Tuning a minibinder against a Rhizobium abasic site processing protein

The starting design is a 92-residue minibinder that lays its first strand alongside a strand of its target, the abasic site processing protein from Rhizobium. Every structure and outcome here is a computed prediction, and none comes from measurement.

Target: MINARREDIAAHKLFQGAYRSRRCLIPVTGFFEWERLSGTNQNKQPYAIAMKDGAPFALAGLWEIWHHPVGLDIRNFAIVTSAPNQMMAAIHDRMPVVLQQKDYDRWLSPEPDPSDLMKPFDADAMTMWPITRRVTTFRDAGPDIINRVELRAT

Starting design: RLRNLILLSYSAARDIFAFQDDDGRILIATFDDDGNLSVDRLPPDVRGAYVDSDGDFHIFDADGRLVAEFDGDGRAEPSEDQLQRIADFLAQ

In silico complex, binder last:
């Protein structure tokens, strides 16, 4: 998935059309973010992020499809990002836009510019924990491409 | 026959594309510095790919082990020529 910054989304050629008419929900049970550690820009500490109540939620997404003449369809999804909430600010300067359930229909509607929805989610409803780059155990959070992992103490 | 790919991630800086095919397998397409395309279908035990907020993508096996990482650029537009070349390669 490609990231679409809310600050650029209306003007950027790649995202402008999708933002206007091809929004989607990306259901997850959590997501990952990587903190850059001091000393190198290649030394990152991964974190898992989820709701404190463990409930699934939706990320704000955009979609695109390219139809190739040989009958192959290529589907592209982008995750909308914003400035971090106070929890995420401790590890990163961006976060994915998490939608409240009451706003799902509006995000999917024909409304041309629901820009007020592209905001940091309430930090008090979320939790995060460090994970290892090499996981000895994990629990599958669902059939999607995002996996939750149980941290192993280093 | 009609075939579907989901573009999971794209790195303009590295000219790397990550796709998921109809079987849930991960495909990595890479253009080298000379513009040569190679496509690798990762082993069937590779099941997850994730893009972080920097645009870097991370690939996991079925046990949740991180098995590959690539720098990404989430703001770059994928080249239609590169997408066409990947699609042509996969159609043969």
């Amino acid at each position: 998935m490609i990231n679409a910054r809310r600050e650029d989304i209306a003007a950027h050629k790649l995202f402008q059309g999708a933002y206007r008419s091809r929004r989607c929900l990306i259901p997850v049970t959590g997501f990952f973010e990587w903190e850059r550690l001091s000393g190198t820009n290649q030394n990152k500490q991964p974190y898992a992020i989820a709701m404190k109540d463990g409930a699934p939620f939706a990320l704000a997404g955009l979609w695109e499809i390219w139809h190739h003449p040989v009958g192959l369809d290529i589907r592209n999804f982008a995750i909308v990002t914003s400035a971090p909430n106070q929890m995420m600010a401790a590890i990163h300067d961006r976060m994915p836009v998490v939608l409240q359930q009451k706003d799902y229909d509006r995000w999917l509607s024909p409304e041309p510019d629901p820009s007020d929805l592209m905001k940091p989610f309430d930090a008090d409803a979320m939790t995060m924990w460090p994970i290892t780059r090499r996981v000895t155990t994990f629990r599958d959070a669902g059939p999607d491409i995002i996996n939750r992992v149980e941290l192993r103490a280093t | 026959r009609l075939r579907n790919l989901i573009l999971l991630s794209y790195s303009a800086a590295r000219d790397i594309f990550a796709f998921q095919d109809d079987d849930g397998r991960i495909l990595i397409a890479t253009f080298d510095d000379d513009g040569n395309l190679s496509v690798d279908r990762l082993p069937p035990d590779v099941r997850g790919a994730y893009v972080d907020s920097d645009g870097d993508f991370h690939i996991f096996d079925a046990d949740g082990r991180l098995v590959a990482e690539f720098d990404g650029d989430g703001r770059a537009e994928p080249s239609e020529d590169q997408l066409q070349r990947i699609a042509d390669f996969l159609a043969q």

The binder's Arg3, Leu5, Leu7 and Leu8 form backbone hydrogen bonds with the target's Asp73, Arg75 and Met1. Its Tyr50, His58 and Phe60 gather around target Trp34, while its Asp52, Asp54 and Asp56 face target Lys44. A binder helix rests on target Trp66, His68, Val70 and Ile74. This design is the first running best, and each mutant is built from the running best of the moment.

1. Binder Leu7, in the first strand, shares a backbone hydrogen bond with target Arg75 and lies against target Asn76. Is p.Leu7Lys good or bad for predicted binding? Result: Bad, and Leu7 stays. The mutant cannot be placed reliably on the target, so its contacts are unknown. A charged side chain probably suits this sheltered seam less well than leucine.

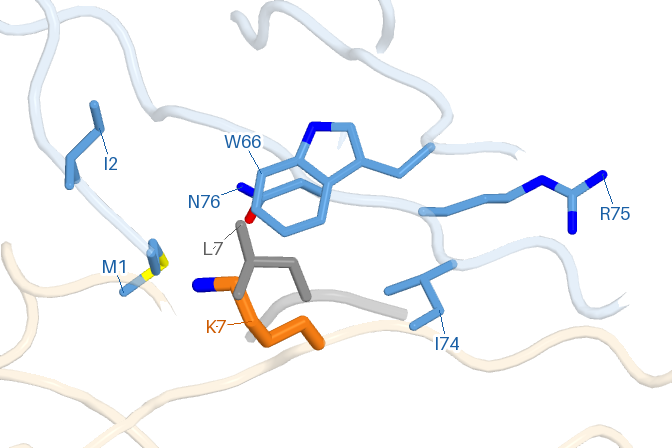
The p.Leu7Lys swap, with the old side chain in gray, the new one in orange, and target residues including Ile74, Arg75 and Asn76 in blue. Dashes in these pictures mark polar contacts in a single prediction; the discussion ignores those that don't recur across predictions.

2. Binder Leu5 touches target Leu72 and Ile74, binder Asp56 forms a salt bridge with target Lys44, and the binder's own Arg75 forms one with target Asp8. How does a mutant combining p.Leu5Ile, p.Asp56His and p.Arg75Val fare against the running best? Result: It is predicted to fare far worse and is dropped. No dependable binding arrangement emerges. Removing two charge pairs while reshaping a strand residue may be too much, but the blame cannot be assigned to one swap.

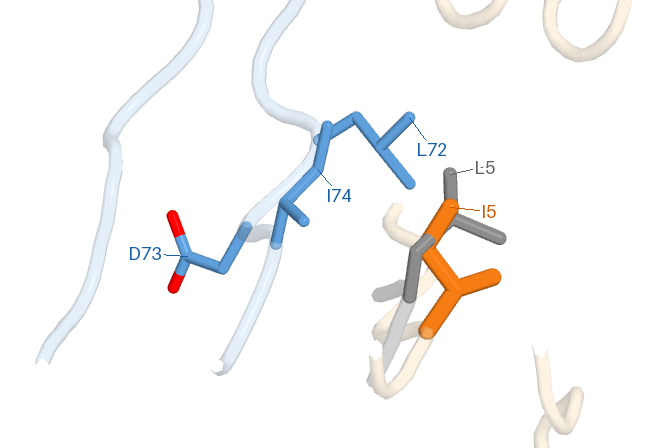
The p.Leu5Ile swap beside target Leu72, Asp73 and Ile74.

3. The binder's Ile6 rests on target Phe77, its Asp56 pairs with target Lys44, and its Leu66 meets target Arg133. Do p.Ile6Val, p.Asp56Ala and p.Leu66Ile together leave affinity intact? Result: Yes, predicted affinity is about the same, and the swaps are not kept. In a shifted pose, Val6 still reaches Phe77, Ala56 only grazes Lys44, and Ile66 brushes target Trp34 and Arg134. The salt bridge from position 56 seems dispensable in this setting.

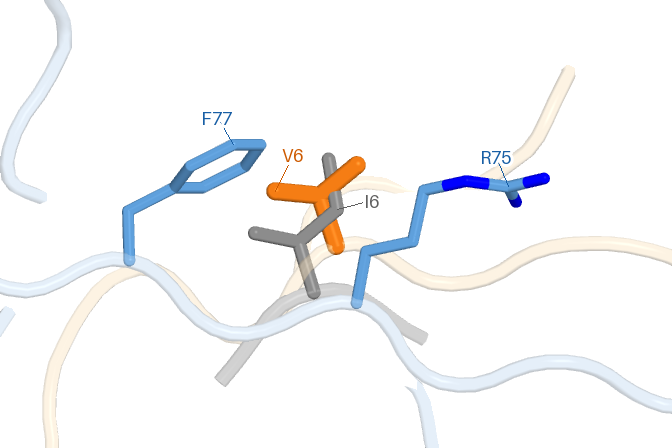
The p.Ile6Val swap with target Arg75 and Phe77.

4. Asp88, on the binder's helix, hydrogen-bonds to target His68. Does p.Asp88Glu tend to improve or spoil binding? Result: It seems to do neither in the prediction, so Asp88 stays. The longer glutamate gives up the hydrogen bond and just skims target Val70, which suggests that this bond contributes little.

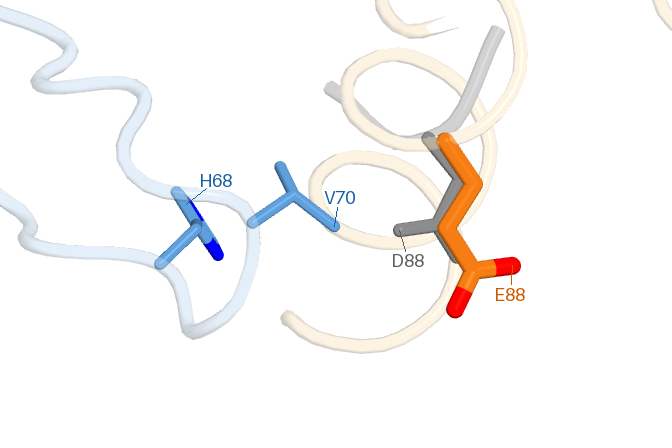
The p.Asp88Glu swap near target His68 and Val70.

5. Binder Leu7 still sits against target Asn76, its backbone paired with target Arg75. Is p.Leu7Tyr an improvement or a regression over the running best? Result: A regression in predicted binding, and it is discarded. Tyr7 keeps both contacts and adds a backbone hydrogen bond with target Met1, so the contacts alone do not explain the loss. The binder does shift, perhaps to make room for the ring. With lysine also losing, the site appears to prefer a nonpolar side chain of moderate size.

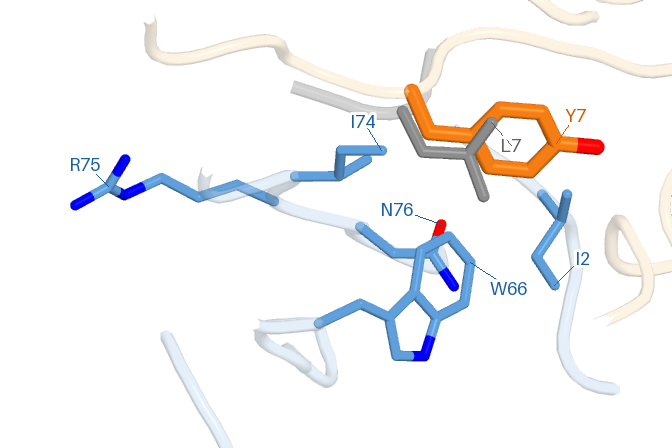
The p.Leu7Tyr swap among target Ile2, Trp66, Ile74, Arg75 and Asn76.

6. Binder Asp54, in a loop, forms salt bridges with target Arg36 and Lys44 and a hydrogen bond with target His92, and lies close to target Asp93. Is p.Asp54Ser worse at binding than the running best? Result: No, it is predicted to be better, and it becomes the running best. Ser54 keeps the bond to His92. Binder Asp56 now pairs with Arg36, binder Ser53 reaches target Met95, and binder Leu7 gains a backbone bond with target Met1. Serine probably relieves repulsion from Asp93 while a neighbor takes over part of the charge pairing.

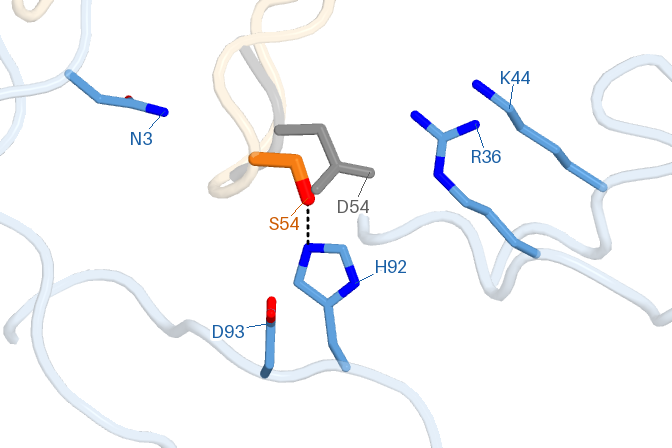
The p.Asp54Ser swap with target Arg36, Lys44, His92 and Asp93.

7. Binder Gly74, in another loop, makes only glancing contact with target Ile2, Asn3 and Phe15. Good or bad for predicted binding: p.Gly74Pro? Result: Good, and the swap is carried forward. The pose adjusts, Pro74 settles against target Arg5, and binder Leu7 picks up target Ile2. Proline likely helps by offering a packing surface that glycine lacks and by stiffening the loop.

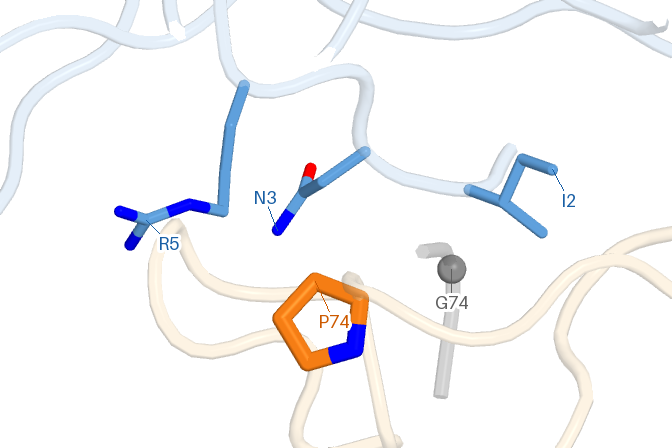
The p.Gly74Pro swap beside target Ile2, Asn3 and Arg5.

8. Binder Ser54 hydrogen-bonds to target His92. With Pro74 in place, how does p.Ser54Asp fare compared with the running best? Result: It is predicted to fare worse, so Ser54 remains. Aspartate holds the His92 bond but again puts negative charge near target Asp93. Binder Asp52 gains a salt bridge with target Lys44, while binder Ser53 loses hydrogen bonds to target His92 and Arg94 and its contact with target Met95. This supports the inference that a neutral residue suits position 54.

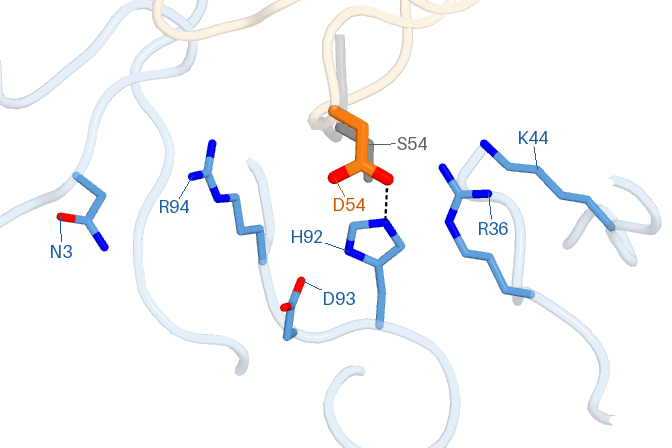
The p.Ser54Asp swap with target Lys44, His92, Asp93 and Arg94.

9. Binder His58, in the sixth strand, leans on target Trp34. Does p.His58Leu leave affinity intact? Result: No, predicted affinity drops sharply, and the swap is rejected. Leu58 still touches Trp34, so no lost contact accounts for the fall. One possibility is that a flat ring with a polar edge fits beside this tryptophan much better than a branched aliphatic chain.

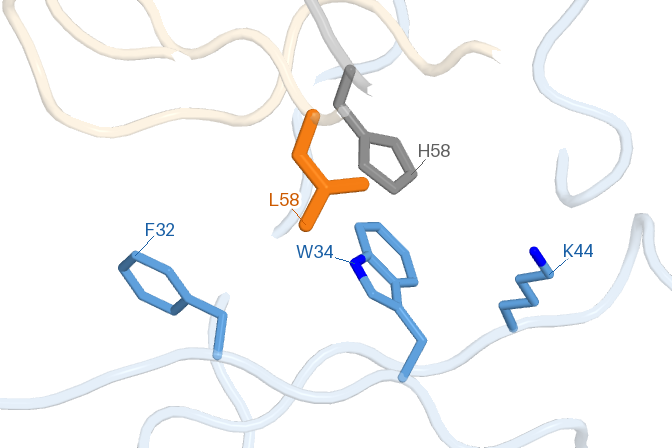
The p.His58Leu swap near target Phe32, Trp34 and Lys44.

10. Binder Ser53 hydrogen-bonds with target Asn3, Glu33, His92 and the backbone of Arg94. Binder Asp63 has no lasting partner on the target, and binder Leu66 only brushes target Phe138. Do p.Ser53Thr, p.Asp63Asn and p.Leu66Pro together tend to improve or spoil binding? Result: They tend to spoil predicted binding, and none is kept. Thr53 touches more of the target, including Thr81 and Pro96, but loses the Arg94 bond. Asn63 stays free and Pro66 grazes target Arg134. The binder shifts and loses contacts with target Ile2, His12 and Lys13. The extra methyl group may crowd a snug site, or proline may distort its loop; this mutant cannot separate the two.

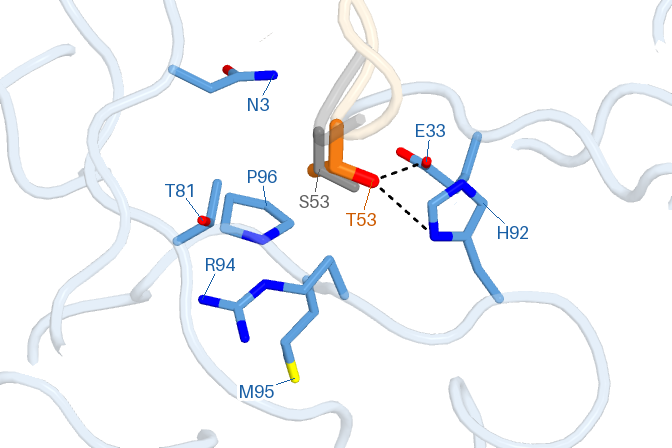
The p.Ser53Thr swap among target Asn3, Glu33, Thr81, His92, Arg94, Met95 and Pro96.

11. Binder Tyr50 covers target Phe32 and Trp34 and hydrogen-bonds to the Phe32 backbone. Binder His58 also touches Trp34, and binder Leu83, on the helix, meets target Trp66 and Ile74. Is the mutant with p.Tyr50Gln, p.His58Tyr and p.Leu83Tyr an improvement or a regression? Result: A predicted improvement, and all three swaps enter the running best. Each position keeps its packing partners, although Gln50 loses the hydrogen bond. Tyr58 additionally lies against target Lys44 and hydrogen-bonds to it. That fits the idea of a polar ring at position 58, but the gain belongs to the group as a whole.

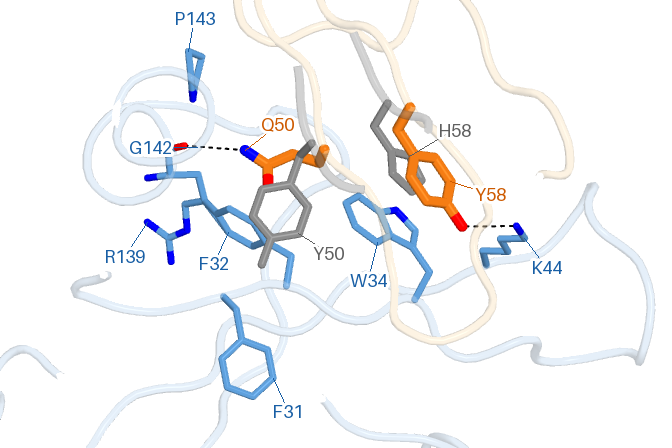
The p.Tyr50Gln and p.His58Tyr swaps with target residues including Phe32, Trp34 and Lys44.

12. Binder Ala91, near the end of the helix, scarcely reaches target Val70. Is p.Ala91Leu worse at binding than the running best? Result: No, they are predicted to be comparable, and Ala91 stays. Leucine spreads over target His68, Val70 and Leu72, yet the added contact brings no clear benefit, perhaps because it lies at the rim of the interface.

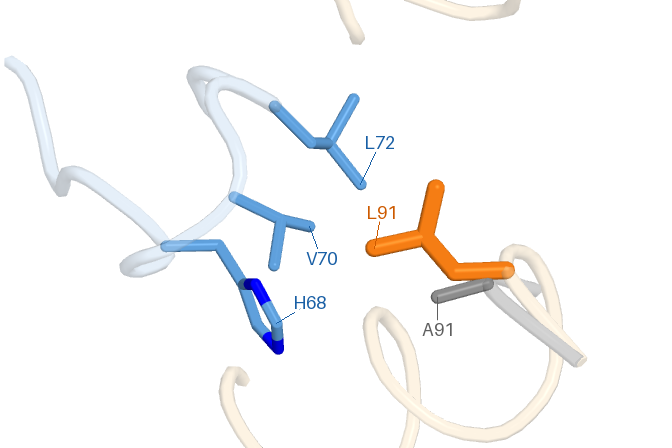
The p.Ala91Leu swap near target His68, Val70 and Leu72, with the old binder laid onto the new pose.

13. Binder Arg3, just before the first strand, shares a backbone hydrogen bond with target Asp73. Good or bad for predicted binding: p.Arg3Leu? Result: Neither good nor bad, and Arg3 is retained. Leu3 makes the same bond, while a few contacts come and go elsewhere. The side chain probably matters little because this position works through its backbone.

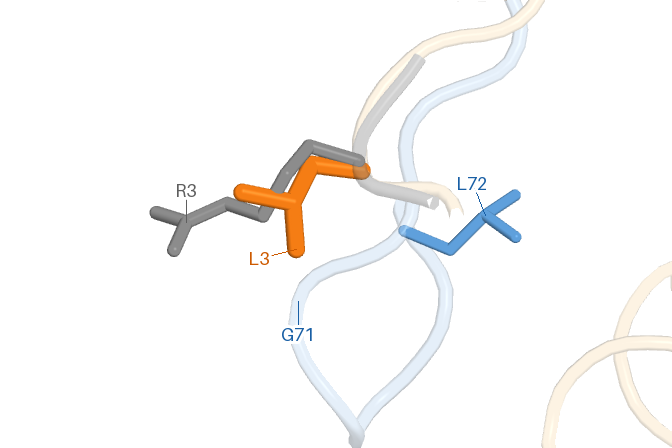
The p.Arg3Leu swap beside target Gly71 and Leu72.

14. Binder Ile6 touches target Phe77 and Ile146, binder Ser54 bonds to target His92, and binder Tyr58 engages target Trp34 and Lys44. How does a mutant with p.Ile6Arg, p.Ser54Glu and p.Tyr58Glu fare against the running best? Result: It is predicted to fare far worse and is set aside. Its placement is too uncertain for contacts to be read. A charge on a hydrophobic patch, an acid at position 54 and the loss of a ring beside Trp34 are all plausible causes, though none is isolated.

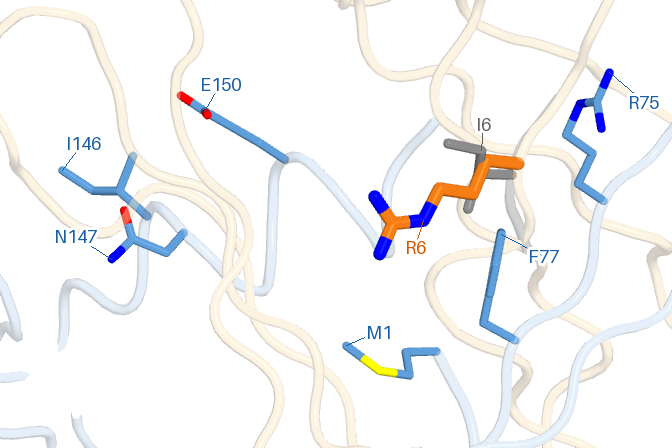
The p.Ile6Arg swap with target residues including Met1, Arg75, Phe77 and Ile146.

15. Binder Tyr83 lies across target Trp66 and Ile74. Does p.Tyr83Arg leave affinity intact? Result: No, computed affinity drops, so Tyr83 stays. Arg83 keeps Trp66 but loses Ile74, and a new contact between binder Ala91 and target Val70 does not make up the difference. Both leucine and tyrosine span the pair, suggesting that this patch prefers an uncharged, largely hydrophobic cover.

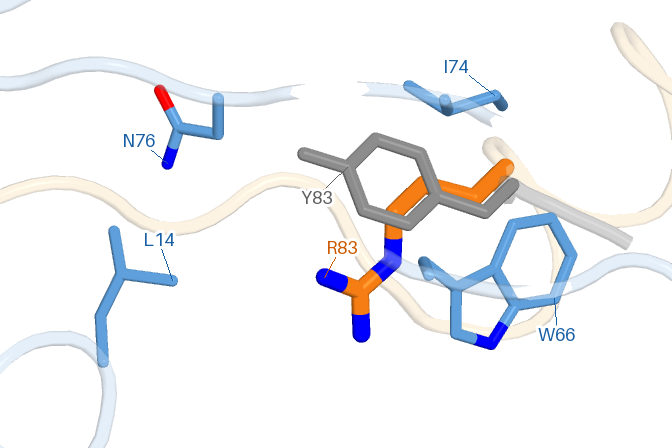
The p.Tyr83Arg swap among target Leu14, Trp66, Ile74 and Asn76.

16. Binder Gln50 rests on target Phe32 and Trp34, binder Ser54 bonds to target His92, and binder Gln84 touches target Trp66 and bonds to target His68. Do p.Gln50Phe, p.Ser54Asp and p.Gln84Glu tend to improve or spoil binding? Result: They are predicted to spoil it badly and are dropped. In a shifted pose, Phe50 keeps its partners and adds target Ala153, Asp54 trades His92 for salt bridges with target Arg36 and Lys44, and Glu84 loses the His68 bond. Binder Asp52 also loses its hold on target Asn3 and Glu33. Asp54 is a suspect, having lost on its own, but the other swaps may contribute.

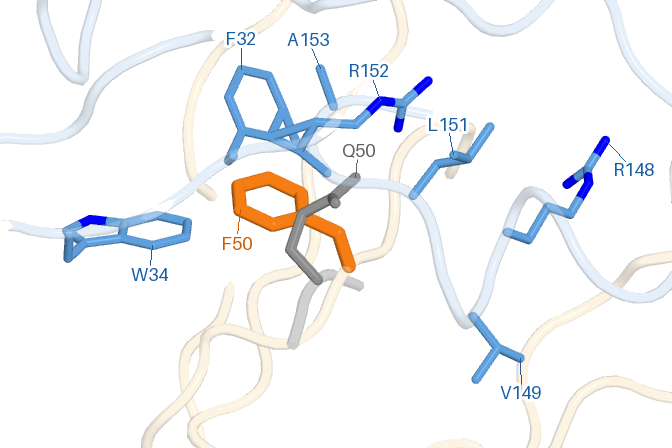
The p.Gln50Phe swap with target residues including Phe32, Trp34 and Ala153.

17. Binder Glu77, in the loop before the helix, lies along target His12, Lys13 and Leu14. Is p.Glu77Pro an improvement or a regression over the running best? Result: An improvement in predicted binding, and it is kept. Pro77 retains His12 and Leu14 and exchanges Lys13 for target Phe15. Its nonpolar ring probably suits leucine and phenylalanine better than a charged chain does, and it may steady the loop.

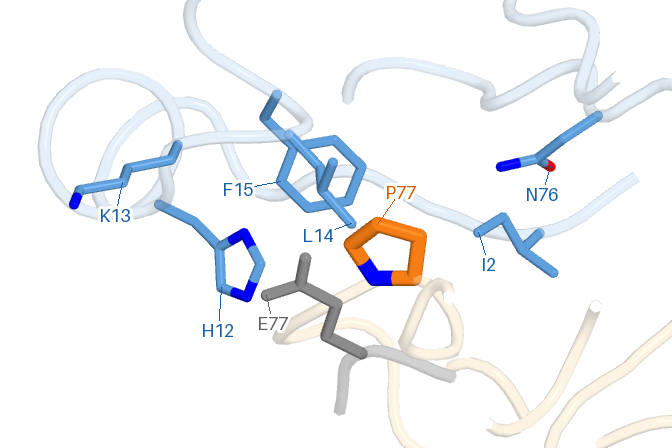
The p.Glu77Pro swap beside target His12, Lys13, Leu14 and Phe15.

18. Binder Ser9, in the first strand, makes only faint contact with target Ile2. Is p.Ser9Gly worse at binding than the running best? Result: No, it is predicted to be better, and it becomes the running best. Gly9 merely skims target Met1 and Ile2, but the binder repositions and its Ile6 comes to rest on target Arg75. The benefit may be indirect, with the loss of a side chain letting the strand settle more comfortably.

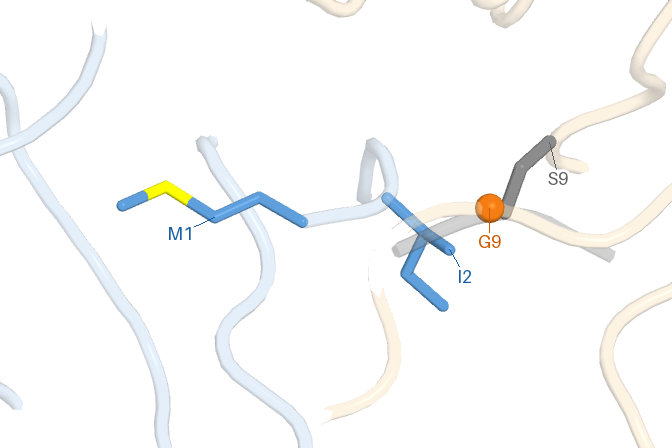
The p.Ser9Gly swap near target Met1 and Ile2.

The best design overall carries p.Ser9Gly, p.Tyr50Gln, p.Asp54Ser, p.His58Tyr, p.Gly74Pro, p.Glu77Pro and p.Leu83Tyr. It is predicted to bind far better than the starting design, and its interface is modelled with confidence.

Final design: RLRNLILLGYSAARDIFAFQDDDGRILIATFDDDGNLSVDRLPPDVRGAQVDSSGDFYIFDADGRLVAEFDGDPRAPPSEDQYQRIADFLAQ

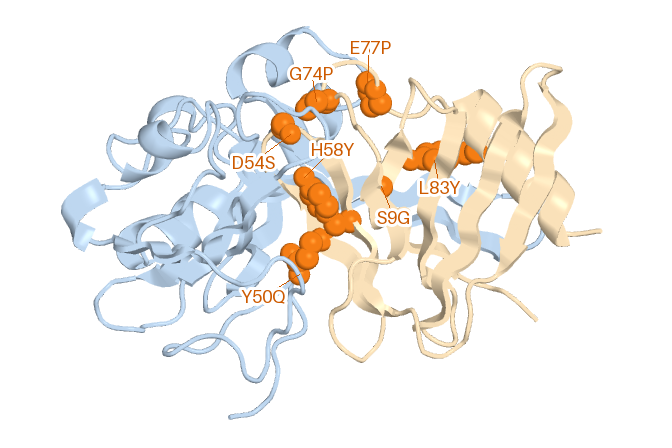
The whole final complex, with the target in pale blue, the binder in pale orange, and side chains that differ from the start as orange spheres.

What does this target want from a binder? The predictions favor a first strand that pairs through its backbone with target Met1, Asp73 and Arg75. They favor nonpolar side chains at binder positions 5 to 7, with leucine preferred over lysine or tyrosine at 7, and glycine over serine at 9.

Beside target Trp34, they favor a ring with a polar group at binder position 58. Over target Trp66 and Ile74, they favor an uncharged side chain such as tyrosine at binder position 83. The binder loop near target His92 and Asp93 does best with serine at 54, alongside the original Ser53. Prolines at binder positions 74 and 77 each help, meeting target Arg5 and the Leu14 and Phe15 patch respectively.

The predictions argue against an acid at binder position 54, even where it offers salt bridges, and against leucine at 58 or a positive charge at 7 or 83. The swaps tried at binder positions 3, 88 and 91 make little predicted difference, even when they add contact.